The target was a thioesterase domain-containing protein from Fluviicoccus, possibly represented here by a single domain.

Target sequence: MQMMTALKPDVEKSSSLIERSGLKVLELRRGYVKCLMPLEANSCHEGIMPTGALFMLVEASGRAIFLSSFNTSRFQVFLKHTELKMEQAAESEVTLEVQLKETVISQVTTKVDITGRADYVLEGVLRDEDDGVVARFQAGYLVTPARQ

Starting minibinder sequence: SEKEELKKEVKKLLPKAEKKIEKLENDDDDDDDVDDYAKIAEKIEKKADKNQDEDTLKVLLEIIEEILKELD

Here is the predicted structure of the unmutated complex.
């Protein structure tokens, strides 16, 4: 198992909004991330997590898996689109697991090296503390060579 | 095998893309996109001359097909 603990602060402190949210990177390794958005700092008066916090969870998870999977001295990434399909209210902390298969990492790397650009898609399921589905997401990314 | 089928398709389609690029280079004096395609085709040719794994061959084929689509 490859431990990426040095990258967790890069995600958790990536912006003042993310840091104030209390978002945590629970697990991070090449091609895998599990993040948690806590309810306490991210609830409305009715104890429900607002959709904006769920988007922050998705955005942070996408950043985390990019950092764990690609060499940032060689590659940079841009979010092209994100869709979040709500299924039920989030009344607890929410977790998100995202995977990026090794074959996808390799193919994206090769395509950027040849053409200067490649796309990939991330998908995932946002789950409450009882593993109930709160929402599903899909996001598209563009990878290009890092500017030096 | 899937690898051998991918090799056959790359060897079949790459020359077609190269001929289209060459024709456009002769007909279009100021198209930077054509020069970019020529550079890409050279990189593909060099990689295709080496023993590549299946994932790399899939990427090479994908790029060739994109070029052929763009130049139609």

All structures and effects on binding described here were inferred by computation, not observed in experiments.

## Variant 1: K58A and E66I

With K58A and E66I, both in its third helix, the binder was predicted to bind worse than the starting design. Position 58 only grazed target Q107, whether as lysine or alanine. E66 had formed a salt bridge with target K111, but isoleucine found no steady partner, and binder I63 also stopped packing against K111. Weaker engagement of that lysine may explain the decline. The starting design remained the running best.

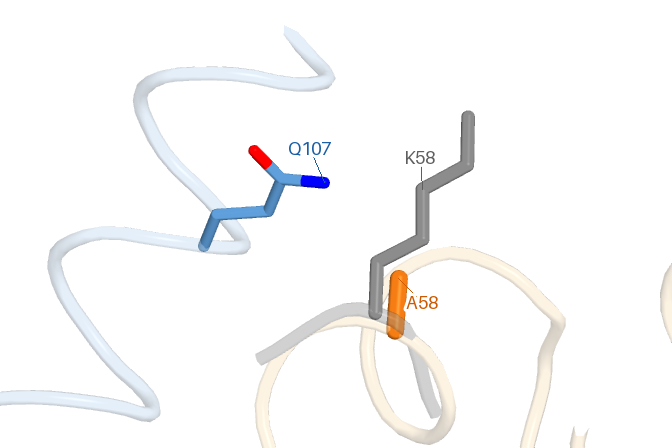
K58A beside target Q107, with the old side chain in gray, the new one in orange and target residues in blue. Here and below, any dashes link polar atoms that lie close in one sampled model; the text goes by what most predictions agree on, which may be fewer bonds.

## Variant 2: L60A and E62L

Combining L60A and E62L in helix 3 gave a variant predicted to bind far worse. L60 had lain at the edge of target I114, while E62 had formed a salt bridge with target K111. The variant could not be placed reliably on the target, so its contacts were unknown. Losing either the charge pair or the leucine's nonpolar bulk could have contributed.

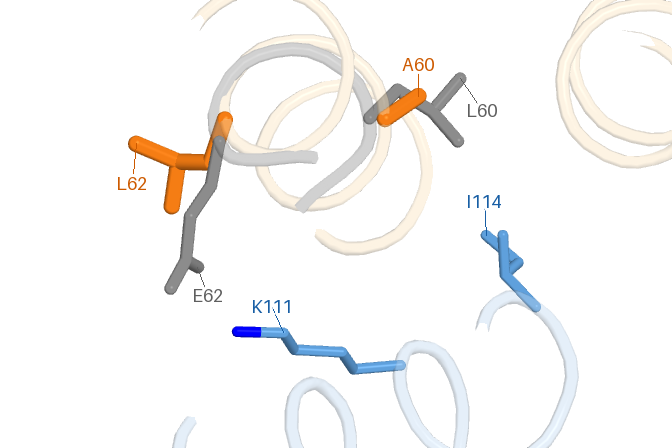
E62L and L60A with target K111 and I114.

## Variant 3: D55N and I63F

The helix 3 mutations D55N and I63F were predicted to make binding much worse. D55 had hydrogen-bonded to target T103, whereas asparagine merely rested against T103 and S106. F63 met the same target residues as isoleucine had: K111, I114 and T115. Elsewhere, binder I40 lost target T115, and binder K47 moved from I114 to T110 and D113, close to the like charge of target R74. The larger ring may have shifted the binder, though its effect was not isolated.

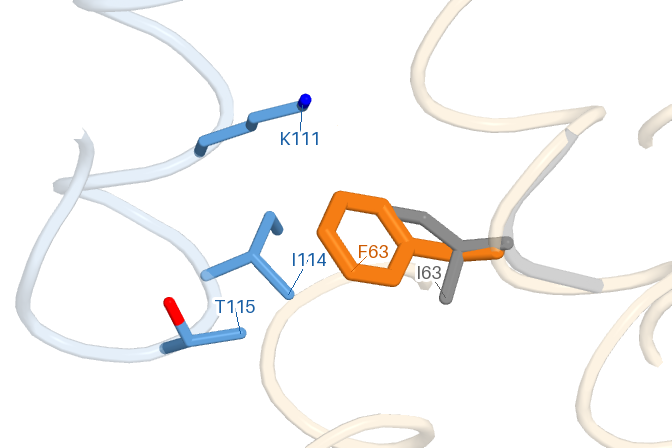
I63F with target K111, I114 and T115, the old binder laid onto the new pose.

## Variant 4: D33R and V59A

A variant carrying D33R in helix 2 and V59A in helix 3 was predicted to bind better. Neither residue at position 33 made steady contact with the target. Alanine at 59 kept valine's packing against target Q107, T110 and K111. Binder D55 now also packed against target T103 and S106, and binder L60 against I114, although K47 loosened from I114 and E66 lost its salt bridge.

The smaller side chain plausibly let helix 3 settle closer, but the charge reversal at 33 may also have helped. Both mutations were carried forward in the new running best.

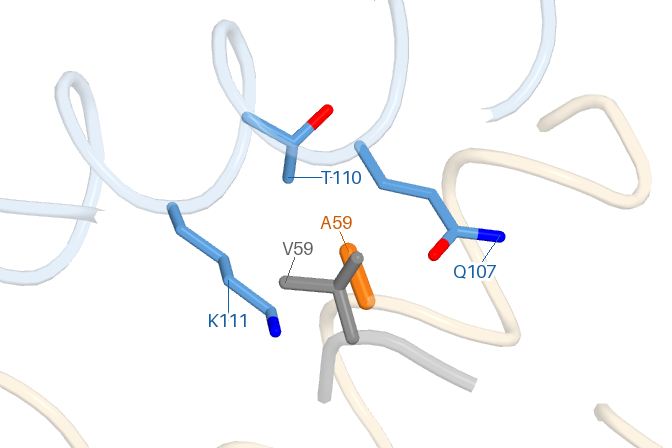
V59A against target Q107, T110 and K111.

## Variant 5: D55E, K58Q and E62Y

Together, D55E, K58Q and E62Y were predicted to bind far worse than the running best. The longer E55 lay against target T103 and S106 without aspartate's hydrogen bond, and Q58 only brushed target Q107. Tyrosine at 62 leaned on Q107, giving up glutamate's packing and salt bridge with target K111, a residue that binder A59 also lost. Binder E66 regained its bridge to K111, apparently without making up the difference.

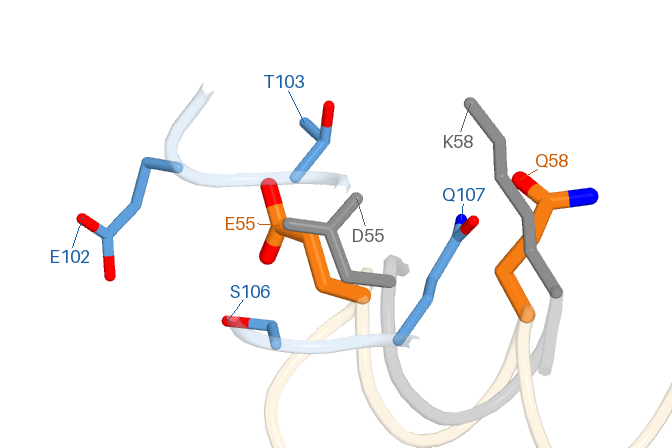
D55E and K58Q with target E102, T103, S106 and Q107.

## Variant 6: D55T and I63Y

Much worse binding was predicted for D55T with I63Y, and no trustworthy arrangement of the complex emerged. The mutations replaced the aspartate bonded to target T103 and the isoleucine nestled among target K111, I114 and T115. As in variant 3, an aromatic ring at 63 may have been too bulky, but both variants also changed position 55.

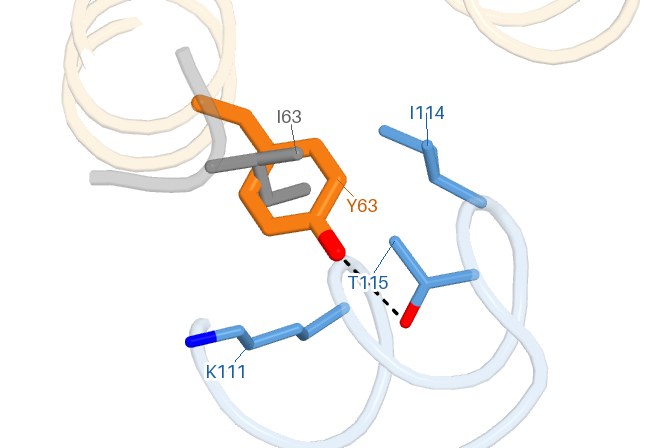
I63Y with target K111, I114 and T115.

## Variant 7: K43R and E62L

The pairing of K43R and E62L was predicted to bind worse. In helix 2, R43 kept lysine's packing against target I114 and added a hydrogen bond to its backbone. L62, unable to pair with a charge, left target K111 and only skimmed Q107. Binder A59 again lost K111 while E66 bridged to it. This repeated pattern suggested that E62 held the lysine in a more useful position than E66 could.

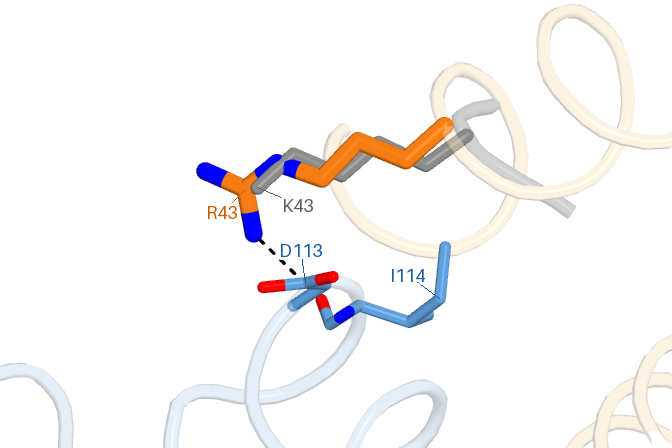
K43R beside target D113 and I114.

## Variant 8: D55S, T56E and L60I

Introducing D55S, T56E and L60I into helix 3 left predicted binding about the same. Serine still packed against target T103, though without the hydrogen bond or the packing on S106. E56 stayed peripheral, near target S106 and T110. I60 preserved the nonpolar contact with target I114, which binder K47 also rejoined. The hydrogen bond at 55 therefore seemed dispensable in this setting. The running best did not change.

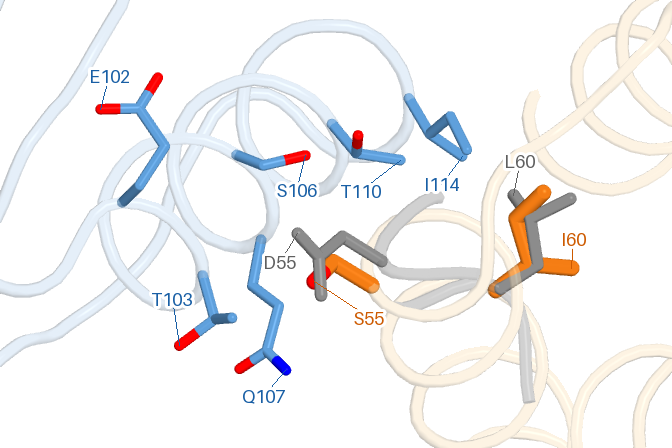
D55S and L60I with target E102, T103, S106, Q107, T110 and I114.

## Variant 9: K47R, D55P and T56I

The variant with K47R, D55P and T56I was predicted to bind about as well as the running best. In helix 2, R47 packed against target I114, which lysine had only brushed, while binder L60 lost that packing. Proline at 55 traded the hydrogen bond for packing on target T103 and Q107, and I56 remained at the margin. Gains and losses may have balanced, and the mutations were not kept.

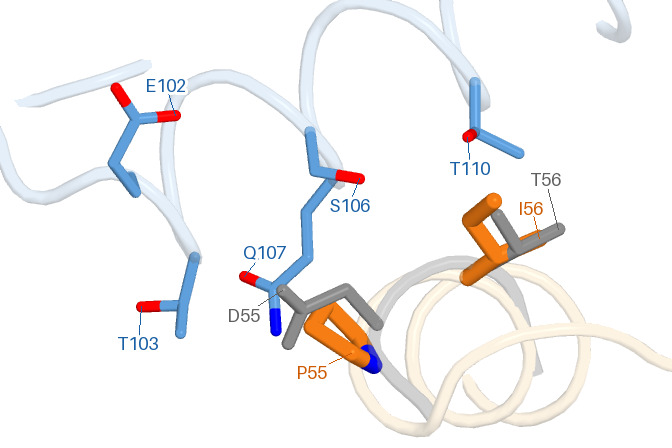
D55P and T56I with target E102, T103, S106, Q107 and T110.

## Variant 10: K47T, A59S and E62G

With K47T, A59S and E62G, the binder was predicted to bind far worse. T47 was as marginal to the interface as lysine had been. S59 gained a hydrogen bond to the backbone of target Q107 and still packed on Q107 and T110, but no longer on K111. G62 made no steady contact, and binder E66 again took over the salt bridge. Removing E62 was a likely cause, perhaps compounded by glycine's tendency to destabilize helices.

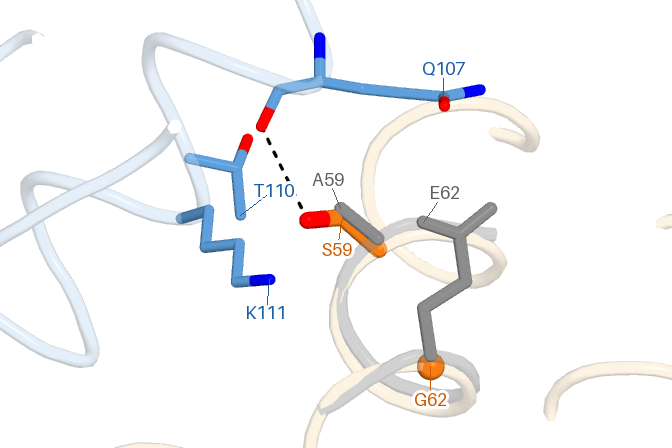
A59S and E62G with target Q107, T110 and K111.

## Variant 11: D55T, A59N and L60Q

The combination of D55T, A59N and L60Q was predicted to bind much worse, and its position on the target was too uncertain for contacts to be read. A59 had fitted among target Q107, T110 and K111, and L60 against target I114. Asparagine and glutamine carry amides that are costly to bury without hydrogen-bond partners, which could account for the result, as could the change beside target T103.

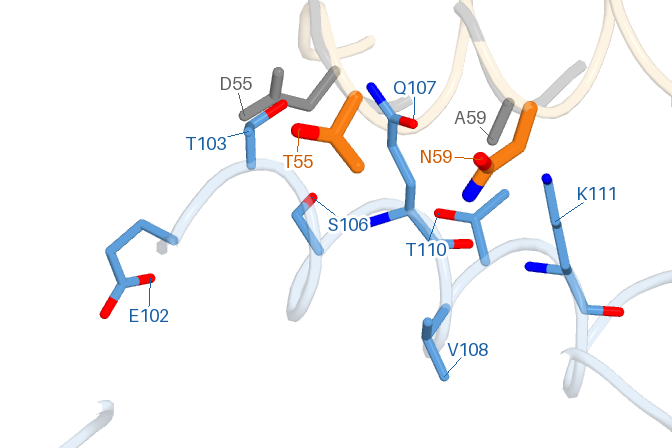
A59N and D55T with target E102, T103, S106, Q107, V108, T110 and K111, the variant laid onto the earlier design's pose.

## Variant 12: T56L and A59L

Two leucines, T56L and A59L, led to a prediction of far worse binding. L56 only grazed target T110, as threonine had, and L59 packed against the same target residues as alanine. Binder D55, however, lost its hold on target T103 and S106. In helix 2, K43 gained a hydrogen bond to the backbone of target D113 and K47 packed on I114. The bulkier L59 may have acted as a wedge, lifting one end of helix 3.

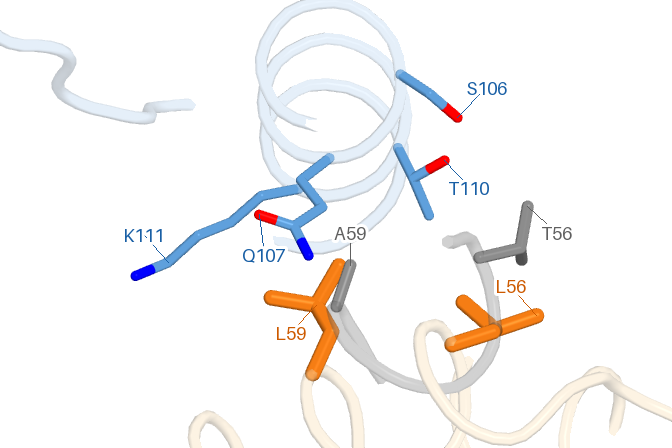
A59L and T56L with target S106, Q107, T110 and K111.

## Variant 13: K19A, D32P and K58Q

The binder bearing K19A, D32P and K58Q was predicted to bind better. Positions 19 in helix 1 and 32 in helix 2 had no steady target contact before or after. Q58 packed against target Q107, which lysine had only brushed.

That closer fit may have helped, although K58Q had not produced it in variant 5, where D55 and E62 were also replaced. The other mutations could have acted through the binder's fold, since alanine favors helices and proline can suit a helix's start. All three were carried forward in the new running best.

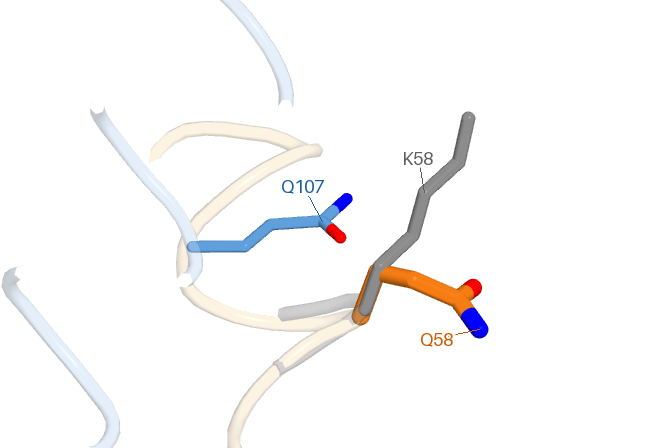
K58Q beside target Q107.

## Variant 14: A59M, L60I and I63V

Predicted binding became far worse with A59M, L60I and I63V. M59 retained alanine's partners, but I60 loosened from target I114, and the shorter V63 kept only target T115, losing K111 and I114. Binder D55, Q58 and E62 also lost packing on target S106, Q107 and K111, respectively, while K47 gained I114 and E66 bridged to K111. Since L60I had been tolerated in variant 8, excess bulk at 59 and too little at 63 were the likelier causes.

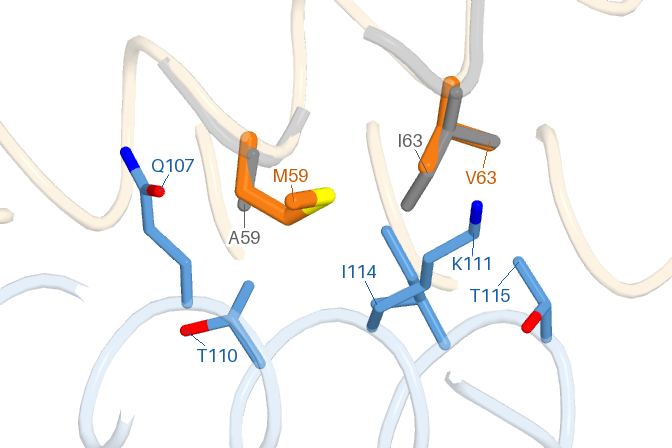
A59M and I63V with target Q107, T110, K111, I114 and T115.

## Variant 15: K43R, D55E and L60H

For K43R, D55E and L60H, the prediction was much worse binding, with no dependable placement on the target. K43 and L60 had both packed against target I114, and D55 had bonded to target T103. A polar histidine ring probably suited I114 less than leucine did, and D55E had already appeared in a poorer variant, but the effects could not be separated.

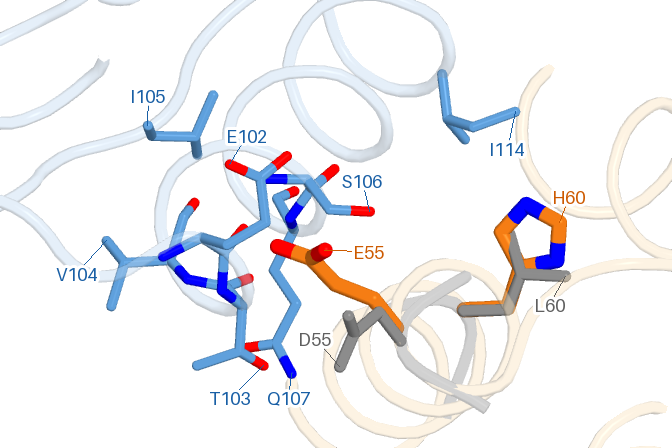
D55E and L60H with target E102, T103, V104, I105, S106, Q107 and I114, the variant laid onto the earlier design's pose.

## Variant 16: K43R, I44T and D55M

A variant with K43R, I44T and D55M was predicted to bind far worse. R43 again hydrogen-bonded to the backbone of target I114, but the smaller, more polar T44 in helix 2 hardly reached I114, against which isoleucine had packed. M55 lay on target T103 and S106 without a hydrogen bond, and binder Q58 and A59 lost packing on target Q107 and K111, respectively. Thinner cover of I114 and a long side chain at 55 may both have hurt.

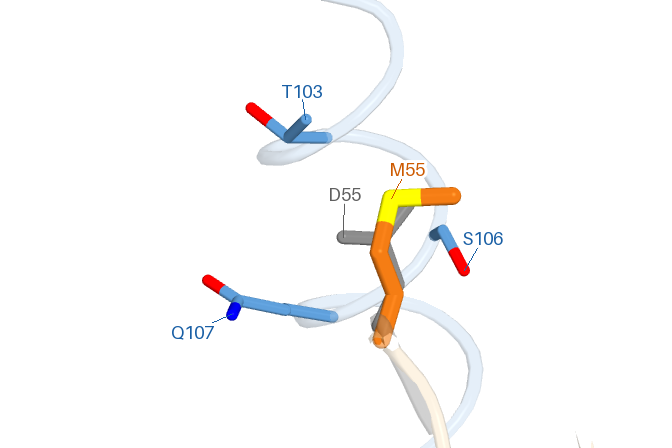
D55M with target T103, S106 and Q107.

## What the predictions favored

The best design overall was variant 13, which carried K19A, D32P, D33R, K58Q and V59A and was predicted to bind better than the starting design.

Final sequence: SEKEELKKEVKKLLPKAEAKIEKLENDDDDDPRVDDYAKIAEKIEKKADKNQDEDTLQALLEIIEEILKELD

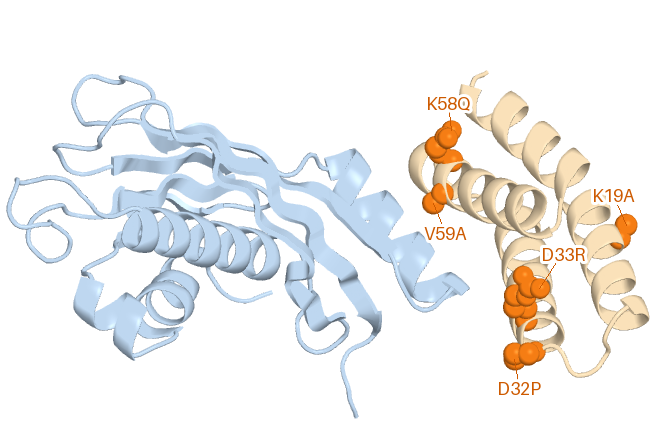
The final complex, with the target in pale blue, the binder in pale orange and side chains that differ from the start as orange spheres.

The predictions favored a binder whose helices 2 and 3 lay closely against the target's helical stretch from T103 to T115. Target I114 drew a mostly nonpolar cluster of binder I40, I44, L60 and I63, together with K43, and I40 and I63 also covered T115. Isoleucine suited position 63, where variants with valine or an aromatic ring fared much worse. Position 60 tolerated isoleucine in one setting, whereas alanine and polar replacements appeared only in poorer variants.

At the center, facing target Q107, T110 and K111, the predictions favored alanine at binder position 59 and a glutamine at 58 beside Q107. They also favored glutamate at 62 to pair with K111. Every variant lacking it was predicted to bind worse, even when E66 supplied a salt bridge. Near target T103, binder position 55 did well with aspartate and tolerated serine or proline, although compactness alone was no guarantee, as the threonine and asparagine variants showed.

Since every variant combined mutations, these preferences remained inferences. The changes they argued against were bulky or polar groups at 59, long side chains at 55, loss of the charge at 62, and any thinning of the nonpolar cover over target I114.